# Side-chain recognition in a nanobody designed against polyprenyl synthetase

The target is a polyprenyl synthetase from Eubacteriales.

Target sequence: MEDELNNLVNDAGIPSVSKLYGYFFQNSGKHLRPALVFLSAGAVKKQQTNEENHLIQLGFALELLHSASLVHDDIIDEDMTRRGQKTLNNMFGNKIAVLAGDTLFSHAYSITSNLFPREYSQVVADLSFKMCVAEIEQAKGNINREKYFNIIEGKTALFTSVCCKLGAILAGGTKSEIKSLESFGLNFGMAYQIKDDFVDGDPNALKYVTMDDARAFSSKAKKAIAGLDDSVYKQNLCELMDYMMNV

Starting nanobody, numbered sequentially along its chain: QVQLVESGGGLVQAGGSLRLSCAASGFSSLLLTMAWFRRAPGKEREFVAAIIAVIGKTYYADSVKGRFTISRDHAKNTVSLQMNSLRPEDTAVYYCAAVLFLLMGVPPEGNYDYWGQGTRVTVSA

Modelled complex:
């Protein structure tokens, strides 16, 4: 991570942008979205030239998109810390933080548009639109159980679904394999976000869902890929689902 | 509950070879980014080599490039460090470290959540 992120940060070519990237990524998360891309591609096991480099670039683009959402969410929610570090809005002010999130977002589009077939940037654009819609609906309030699930789908589960879908496509998966992994990613994201909200004491989660709801989505995720050929990658997708449910 | 146990350390003459092994338990090594660090007498612990979760991309400190090879065996849930053309300055306690994912480059030393107890390597002149 250090060498790859340093290379990509330096490739931005503008010292002030490199500084913002360096600050944000020094305490980055576990890179779940790239992991889903890689594991889904592995579960398909299709031959591709330069597949490793393209998988890394796709994973990086999706991590940039996720990071952009985190930067903007911290501004919206007035969060002052993230992973033990001051948020960009706390450290540099809202103006710089907004522009930093825009930069991360635009960088993700630059990668997907320039290095991948058109379908990839179309999928990422549709994802981004639906994420924004879900965030607006959440901000408007009037949450009930059905709306809670719709918001989580747009905010989180479509993202993990796209990670698995694009990983499977990049690996040359059949329509059936791509659909199975897309469904895994969707149900994975639902389970993950419900569990995270519930553990964090989110008022809407405590009011409208239980851990049984999260477990149901976890079970659906595993069922979605049960038909794939056995592999260490399929096994680790299931292990990852279990891991996320227990943290 | 990831536990890491190093083995394979010992005494070897300069120019010789040694293979270290790190057995992981409690979690699949495919999902772990794993690294070797070393601490020479009187010095701070330094990075040696890493293998990234899932895709298996490898990284090496400049001082060991071309001489050391890190590899992963999914069936045994182990990571190994093949050390060739050993020099007296390679004398150190070698530690295995791991962290879940962190897929985009080598994690800084402070980001590794799990550490082994170390295995001693002594390279005599």
């Amino acid at each position: 991570m250090e060498d790859e992120l340093n290379n990509l940060v330096n490739d931005a070519g503008i010292p002030s942008v490199s500084k913002l990237y360096g600050y944000f990524f020094q305490n980055s998360g576990k890179h779940l979205r790239p992991a889903l891309v890689f594991l889904s591609a592995g579960a398909v096991k299709k031959q591709q030239t330069n597949e490793e480099n393209h998988l890394i670039q796709l994973g990086f683009a999706l991590e940039l998109l996720h990071s952009a959402s985190l930067v903007h969410d911290d501004i919206i929610d007035e969060d002052m810390t993230r992973r033990g570090q001051k948020t960009l809005n706390n450290m540099f002010g809202n103006k710089i933080a907004v522009l930093a999130g825009d930069t991360l977002f635009s960088h993700a589009y630059s990668i997907t548009s320039n290095l991948f077939p058109r379908e990839y940037s179309q999928v990422v654009a549709d994802l981004s639109f639906k994420m924004c819609v879900a965030e607006i609906e959440q901000a408007k309030g009037n949450i009930n159980r059905e709306k809670y699930f719709n918001i989580i789908e747009g905010k989180t589960a479509l993202f993990t679904s796209v990670c698995c879908k694009l990983g499977a496509i990049l690996a040359g998966g059949t329509k059936s394999e791509i659909k199975s992994l897309e469904s895994f990613g969707l149900n994975f994201g639902m389970a993950y976000q419900i569990k995270d909200d519930f553990v964090d004491g989110d008022p809407n989660a405590l009011k409208y869902v239980t851990m049984d709801d999260a477990r149901a989505f976890s079970s659906k995720a595993k069922k979605a890929i049960a038909g794939l050929d056995d592999s260490v990658y399929k096994q680790n997708l299931c292990e990852l689902m279990d891991y996320m449910m227990n943290v | 509950q990831v536990q890491l146990v190093e083995s394979g350390g010992g005494l070897v003459q300069a120019g010789g070879s040694l293979r270290l092994s790190c057995a992981a338990s409690g979690f699949s090594s495919l999902l772990l980014t794993m690294a070797w660090f070393r601490r020479a007498p009187g010095k701070e612990r330094e990075f040696v080599a890493a293998i990234i979760a899932v895709i298996g991309k490898t990284y090496y400190a400049d001082s060991v490039k071309g001489r050391f090879t890190i590899s992963r065996d999914h069936a045994k849930n182990t990571v190994s460090l093949q050390m060739n053309s050993l020099r007296p300055e390679d004398t150190a306690v070698y530690y295995c470290a791991a962290v879940l994912f962190l897929l985009m480059g080598v994690p800084p030393e402070g980001n590794y959540d799990y550490w082994g107890q170390g295995t001693r390597v002594t390279v005599s002149a």

None of these binders has been made or tested, and all structures and binding effects are computed predictions.

## 1. L103S and G105K

The L103S/G105K variant shows reduced predicted binding. In the starting binder, L103 of CDR3 lies against target P34, A35 and F38 and forms a backbone hydrogen bond to H31, while binder G105 grazes the target's N-terminus. The variant cannot be placed reliably, so its contacts are unknown. Serine may leave the nonpolar patch uncovered, or lysine may not fit where glycine does. The starting design stays.

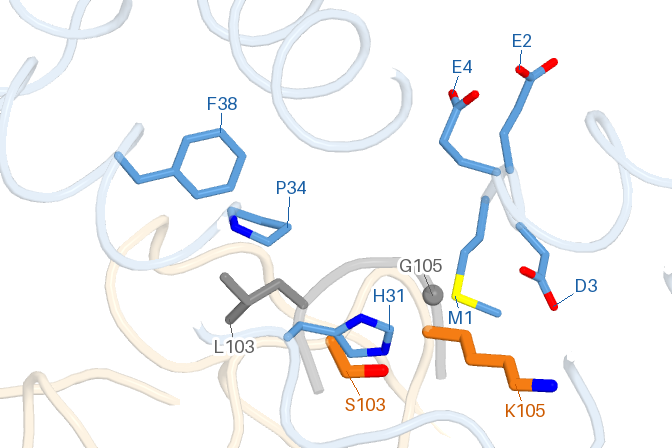
L103S and G105K near target E2, H31, P34 and F38, with old side chains in gray, new ones in orange and target residues in blue. In every panel, a dashed line is a polar contact in that particular model; the discussion ignores those that don't recur across predictions.

## 2. M104I and D113S

The computed verdict on M104I with D113S is reduced binding. Before replacement, binder M104 contacts target L5, H31 and F60, and binder D113 forms a salt bridge with target K30. Again no dependable bound structure emerges. Branched isoleucine may lack the reach of methionine, and serine cannot supply the charge, so either could be responsible. Neither is kept.

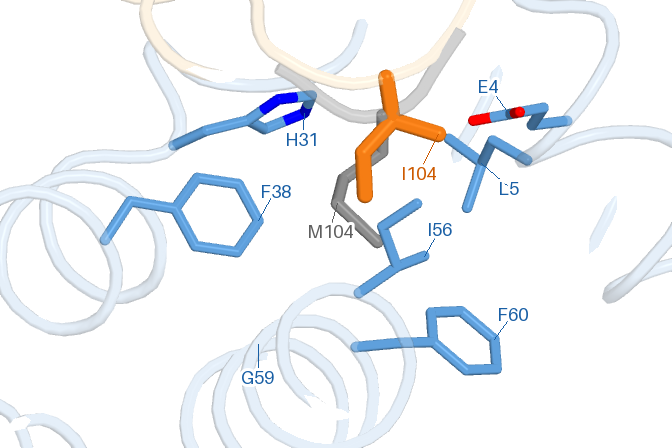
M104I among target L5, H31, F38 and F60.

## 3. V54I and Y59T

The expected effect of V54I and Y59T on affinity is beneficial. In CDR2, isoleucine at 54 retains valine's contacts with target F38 and L39 and also reaches A35. Threonine at 59 gives up tyrosine's contact with target D3 and its hydrogen bond to E4. Fuller coverage of the nonpolar helix surface plausibly outweighs that loss, although the replacements are not assessed separately. This becomes the best design so far.

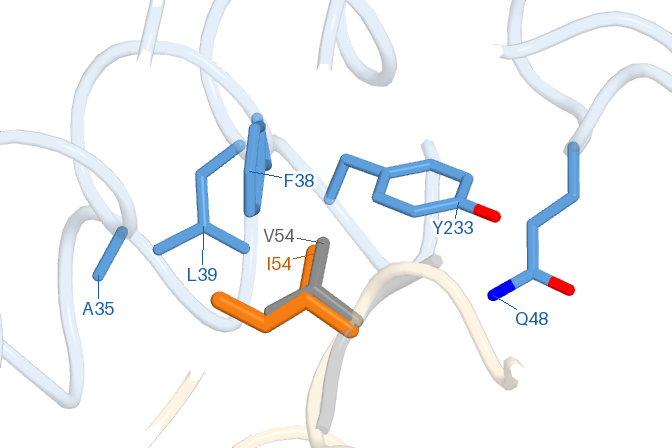
V54I beside target A35, F38 and L39.

## 4. G56K and F101W

With G56K and F101W, the modelled interaction is severely undermined. Binder F101 nestles among target K30, L32, A35 and L240, whereas tryptophan rests against H31 instead. The nanobody shifts, and its L103 loses both the hydrogen bond to target H31 and the contact with A35. New contacts, including binder K56 against target Q48, do not compensate. The indole ring is probably too large for the phenylalanine site, though the lysine may contribute. Both replacements are dropped.

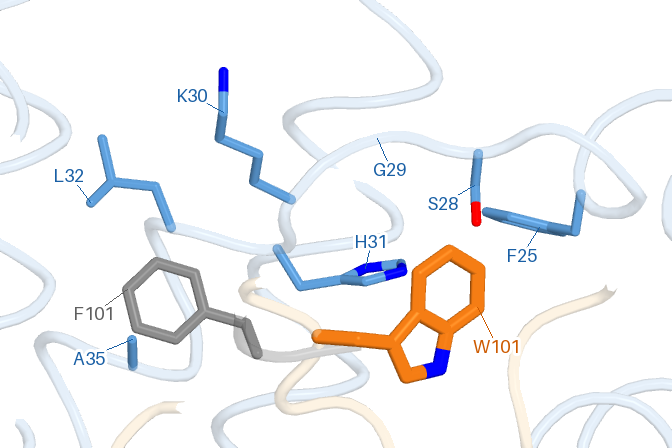
F101W beside target K30, H31, L32 and A35.

## 5. L103M and V106Y

The L103M/V106Y variant is predicted to bind less well than the best design so far, and is set aside. Methionine at 103 preserves the backbone hydrogen bond and the contacts with target P34 and F38, but no longer packs against H31 or A35. Nearby, binder L102 loses its backbone hydrogen bond with target K30. Valine and tyrosine at 106 both merely skim the target's N-terminus, so the loss of leucine's branched shape seems the likelier cause.

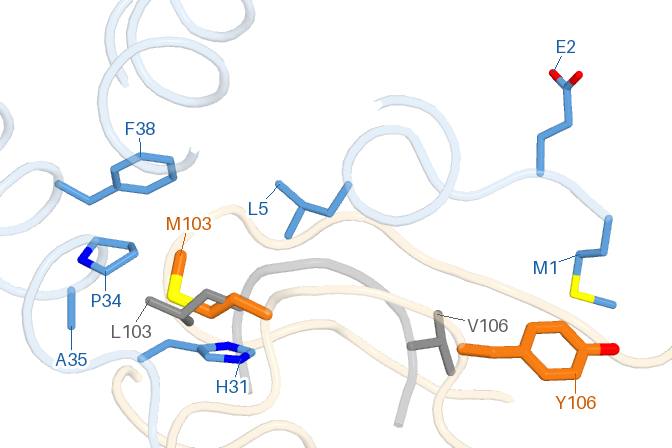
L103M and V106Y with target M1, H31, P34, A35 and F38.

## 6. L103T and D113Q

For L103T with D113Q, the verdict is weaker predicted binding. Threonine at 103 makes only glancing contact with target H31, abandoning the patch that leucine covers, and glutamine at 113 loses the salt bridge to target K30. The binder changes position, and its F101 leaves target L32 and A35. Contacts gained by binder L31 and H74 apparently cannot offset this loosening of CDR3. Neither replacement is retained.

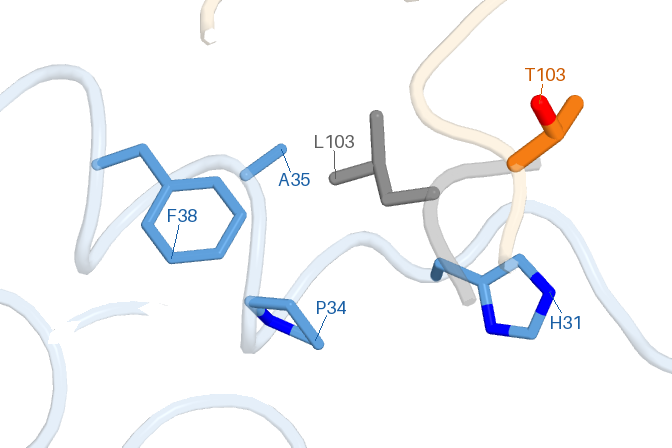
L103T facing target H31, P34, A35 and F38.

## 7. F27Y and D113E

The predicted effect of F27Y and D113E on affinity is detrimental. Both preserve the local contact: binder residue 27 still meets target Y243, and residue 113 still pairs with target K30. Elsewhere, binder F101 exchanges target L32 for Y243 and a backbone hydrogen bond with H31, binder L30 leaves target V232, and binder L102 loses its backbone hydrogen bond. These mixed changes identify no clear cause, and the best design so far stands.

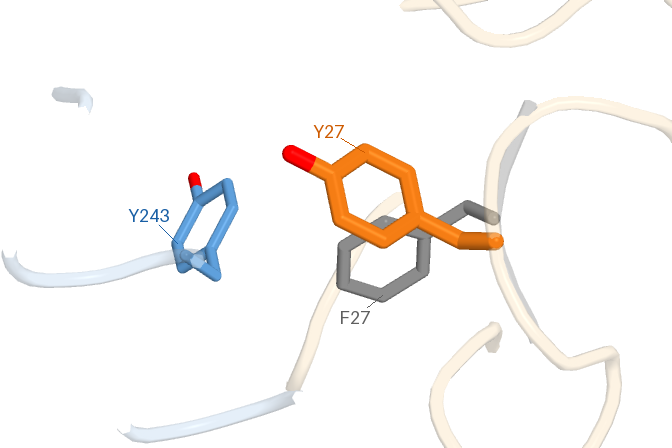
F27Y next to target Y243.

## 8. L102G

Due to L102G, the modelled interaction is reinforced. Leucine at this CDR3 position leans on target K30 and shares a backbone hydrogen bond with it, whereas glycine only brushes target H31. The contacts therefore do not explain the gain. Glycine tolerates backbone angles that other residues disfavor, and it may relieve strain between binder F101 and L103. The replacement joins V54I and Y59T in the best design so far.

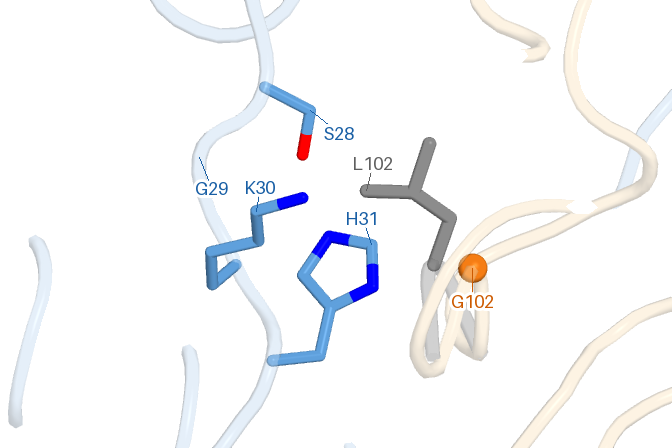
L102G near target G29, K30 and H31.

## 9. S28T and L31F

The S28T/L31F variant shows greatly reduced predicted binding. In CDR1, threonine at 28 loses serine's hydrogen bond to target N236. Phenylalanine at 31 keeps leucine's contacts with target L39 and N236 and adds L240, while binder F101 parts from target L32. The missing hydrogen bond, crowding by the new ring, or both may account for the loss. The design is not carried forward.

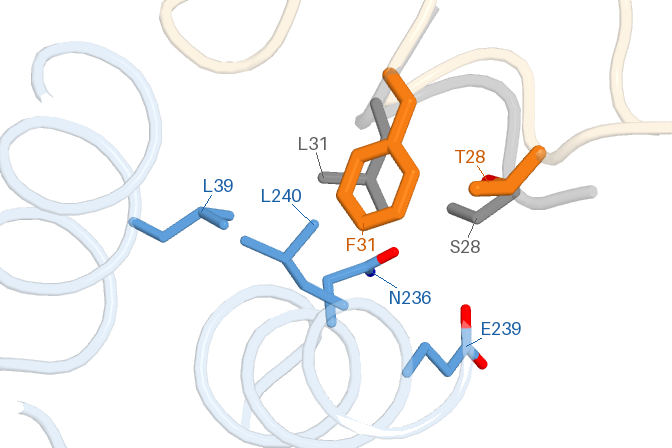
L31F and S28T with target L39, N236, E239 and L240.

## 10. T59Y and M104F

The verdict on T59Y with M104F is improved predicted binding. Phenylalanine at 104 maintains methionine's contacts with target H31, P34, F60 and E63 and extends to I56 and G59, although a backbone hydrogen bond with L5 disappears. The restored tyrosine at 59 now rests on target E2, and binder S28 regains a backbone hydrogen bond to target E239. A rigid ring at 104 may fill its largely nonpolar site better, but the tyrosine could share the credit. Both replacements enter the best design so far.

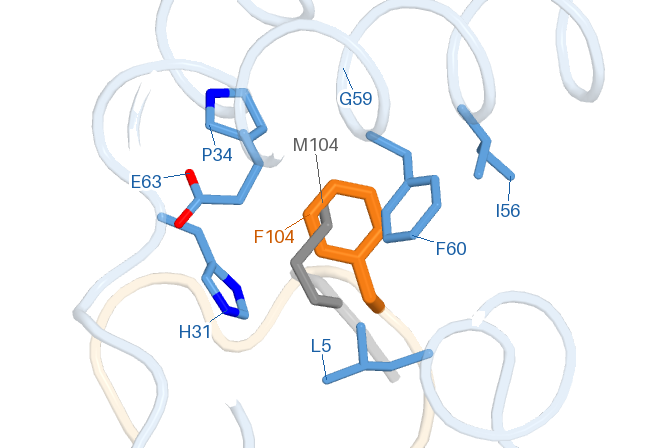
M104F among target H31, P34, I56, G59, F60 and E63.

## 11. I54L and N111D

The effect of I54L and N111D on computed affinity is strongly detrimental. Leucine at 54 still touches target A35, F38 and L39 but misses Y233, which isoleucine now reaches. Binder residue 111 has no lasting contact in either form. The position of the side-chain branch at 54 may matter, or the added charge may disturb CDR3, but the small contact change hardly explains so large a loss. Both replacements are discarded.

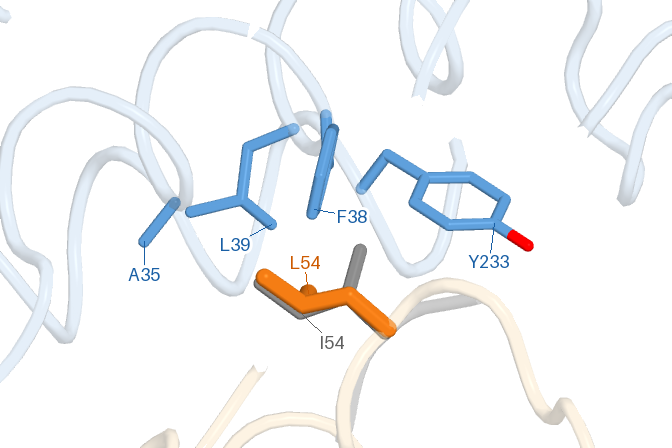
I54L beside target A35, F38, L39 and Y233.

## 12. L30G

With L30G, the predicted interaction is essentially undisturbed. Leucine at 30 covers target V232, Y233 and N236, while glycine scarcely reaches N236. Across the interface, binder F104 gains a backbone hydrogen bond with target L5 and a contact with L8, and binder L103 loses its hydrogen bond to target H31. Either the leucine contributes little or these adjustments balance its removal. With no advantage to glycine, the binder keeps L30.

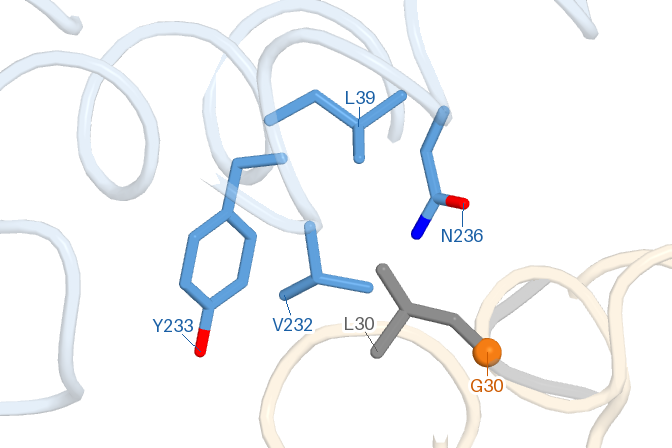
L30G opposite target V232, Y233 and N236.

## 13. L100G

The L100G variant is expected to bind more weakly. Leucine at 100 lies against target Y243, whereas glycine makes only faint contact with target K30. Binder S28 also loses its hydrogen bond to target E239, and binder F101 its contact with target L32. Unlike the leucine formerly at 102, this one appears useful, perhaps both covering the tyrosine ring and steadying the loop. Binder L100 stays.

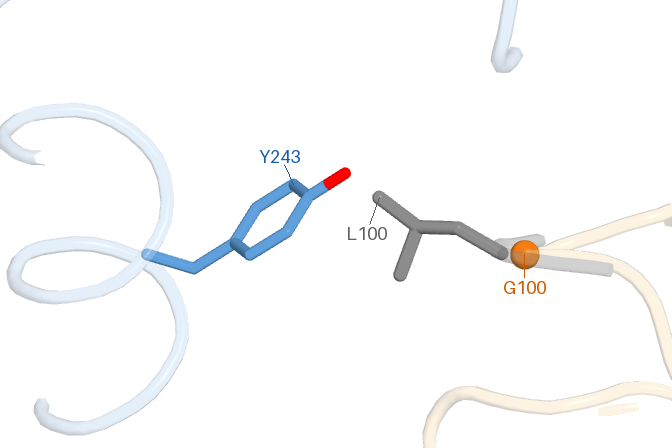
L100G next to target Y243.

## 14. L31I and I55F

The computed verdict on L31I with I55F is sharply reduced binding. Isoleucine at 31 meets target L39 and N236, as leucine does. Phenylalanine at 55 adds target E52 and L55 to the existing contacts with F38 and I56, while binder S28 loses its hydrogen bond to target E239. Touching more residues need not mean a better fit: the ring may be too bulky, or the altered branching at 31 may disturb CDR1. Neither replacement is adopted.

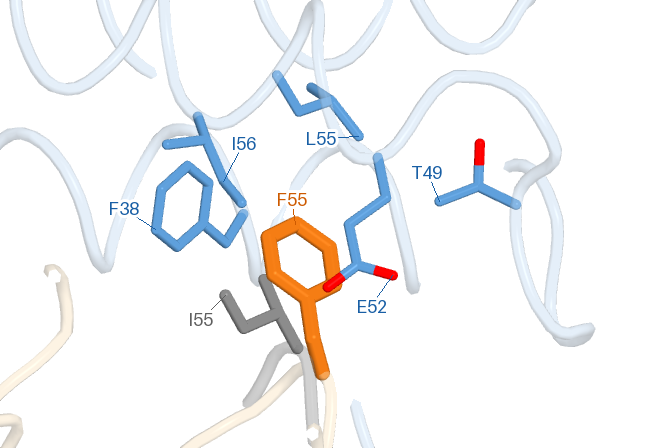
I55F beside target F38, E52, L55 and I56.

## 15. L30I and L31I

The expected effect of L30I and L31I on affinity is detrimental. Binder residue 30 still contacts target V232, Y233 and N236, and residue 31 still contacts target L39 and N236. As in the previous design, which shares L31I, the hydrogen bond from binder S28 to target E239 is lost. Branching next to the backbone may suit this stretch of CDR1 poorly, although neither replacement is isolated. Both leucines remain.

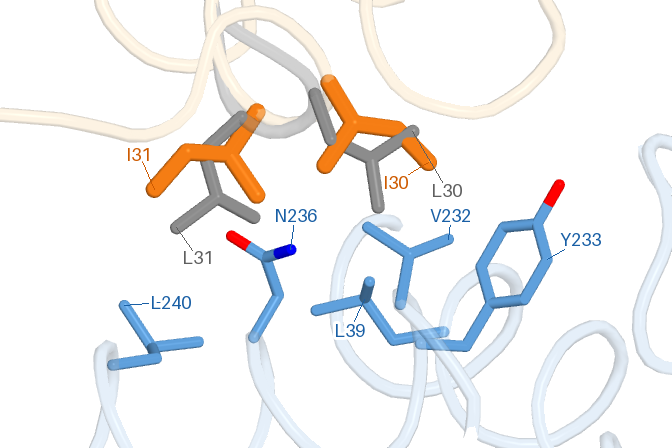
L30I and L31I with target L39, V232, Y233 and N236.

## What the target asks of a binder

Design 10 is the best overall, with far better predicted binding than the start. It carries V54I, L102G and M104F, with position 59 back to tyrosine.

Final sequence: QVQLVESGGGLVQAGGSLRLSCAASGFSSLLLTMAWFRRAPGKEREFVAAIIAIIGKTYYADSVKGRFTISRDHAKNTVSLQMNSLRPEDTAVYYCAAVLFGLFGVPPEGNYDYWGQGTRVTVSA

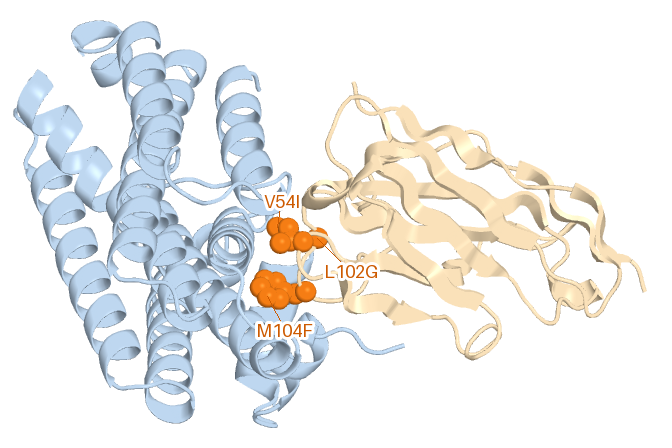
The final complex, with the target in pale blue, the binder in pale orange and the side chains that differ from the start as orange spheres.

The predictions favor nonpolar side chains closely matched in shape to the target's helices around P34, A35, F38 and L39. In the binder's CDR3, this means leucine at 100 against target Y243, phenylalanine at 101, leucine at 103, and phenylalanine at 104 reaching target I56 and F60, with glycine preferred over leucine at 102. In CDR2, the favored design places isoleucines at 54 and 55 against target F38. In CDR1 it keeps F27 and L31, while the side chain at 30 appears dispensable.

Polar contacts complete the modelled interface: binder S28 hydrogen-bonds to target N236 and E239, binder K57 pairs with target E4, and binder D113 with target K30.

The predictions disfavor removing the side chain at binder position 100. On the less certain evidence of paired replacements, they also disfavor larger aromatic residues at 31, 55 and 101, small polar residues at 103, and loss of the charge at 113. Even exchanges between leucine and isoleucine at 31 or 54 accompany weaker predicted binding, which suggests that shape matters here as well as hydrophobicity.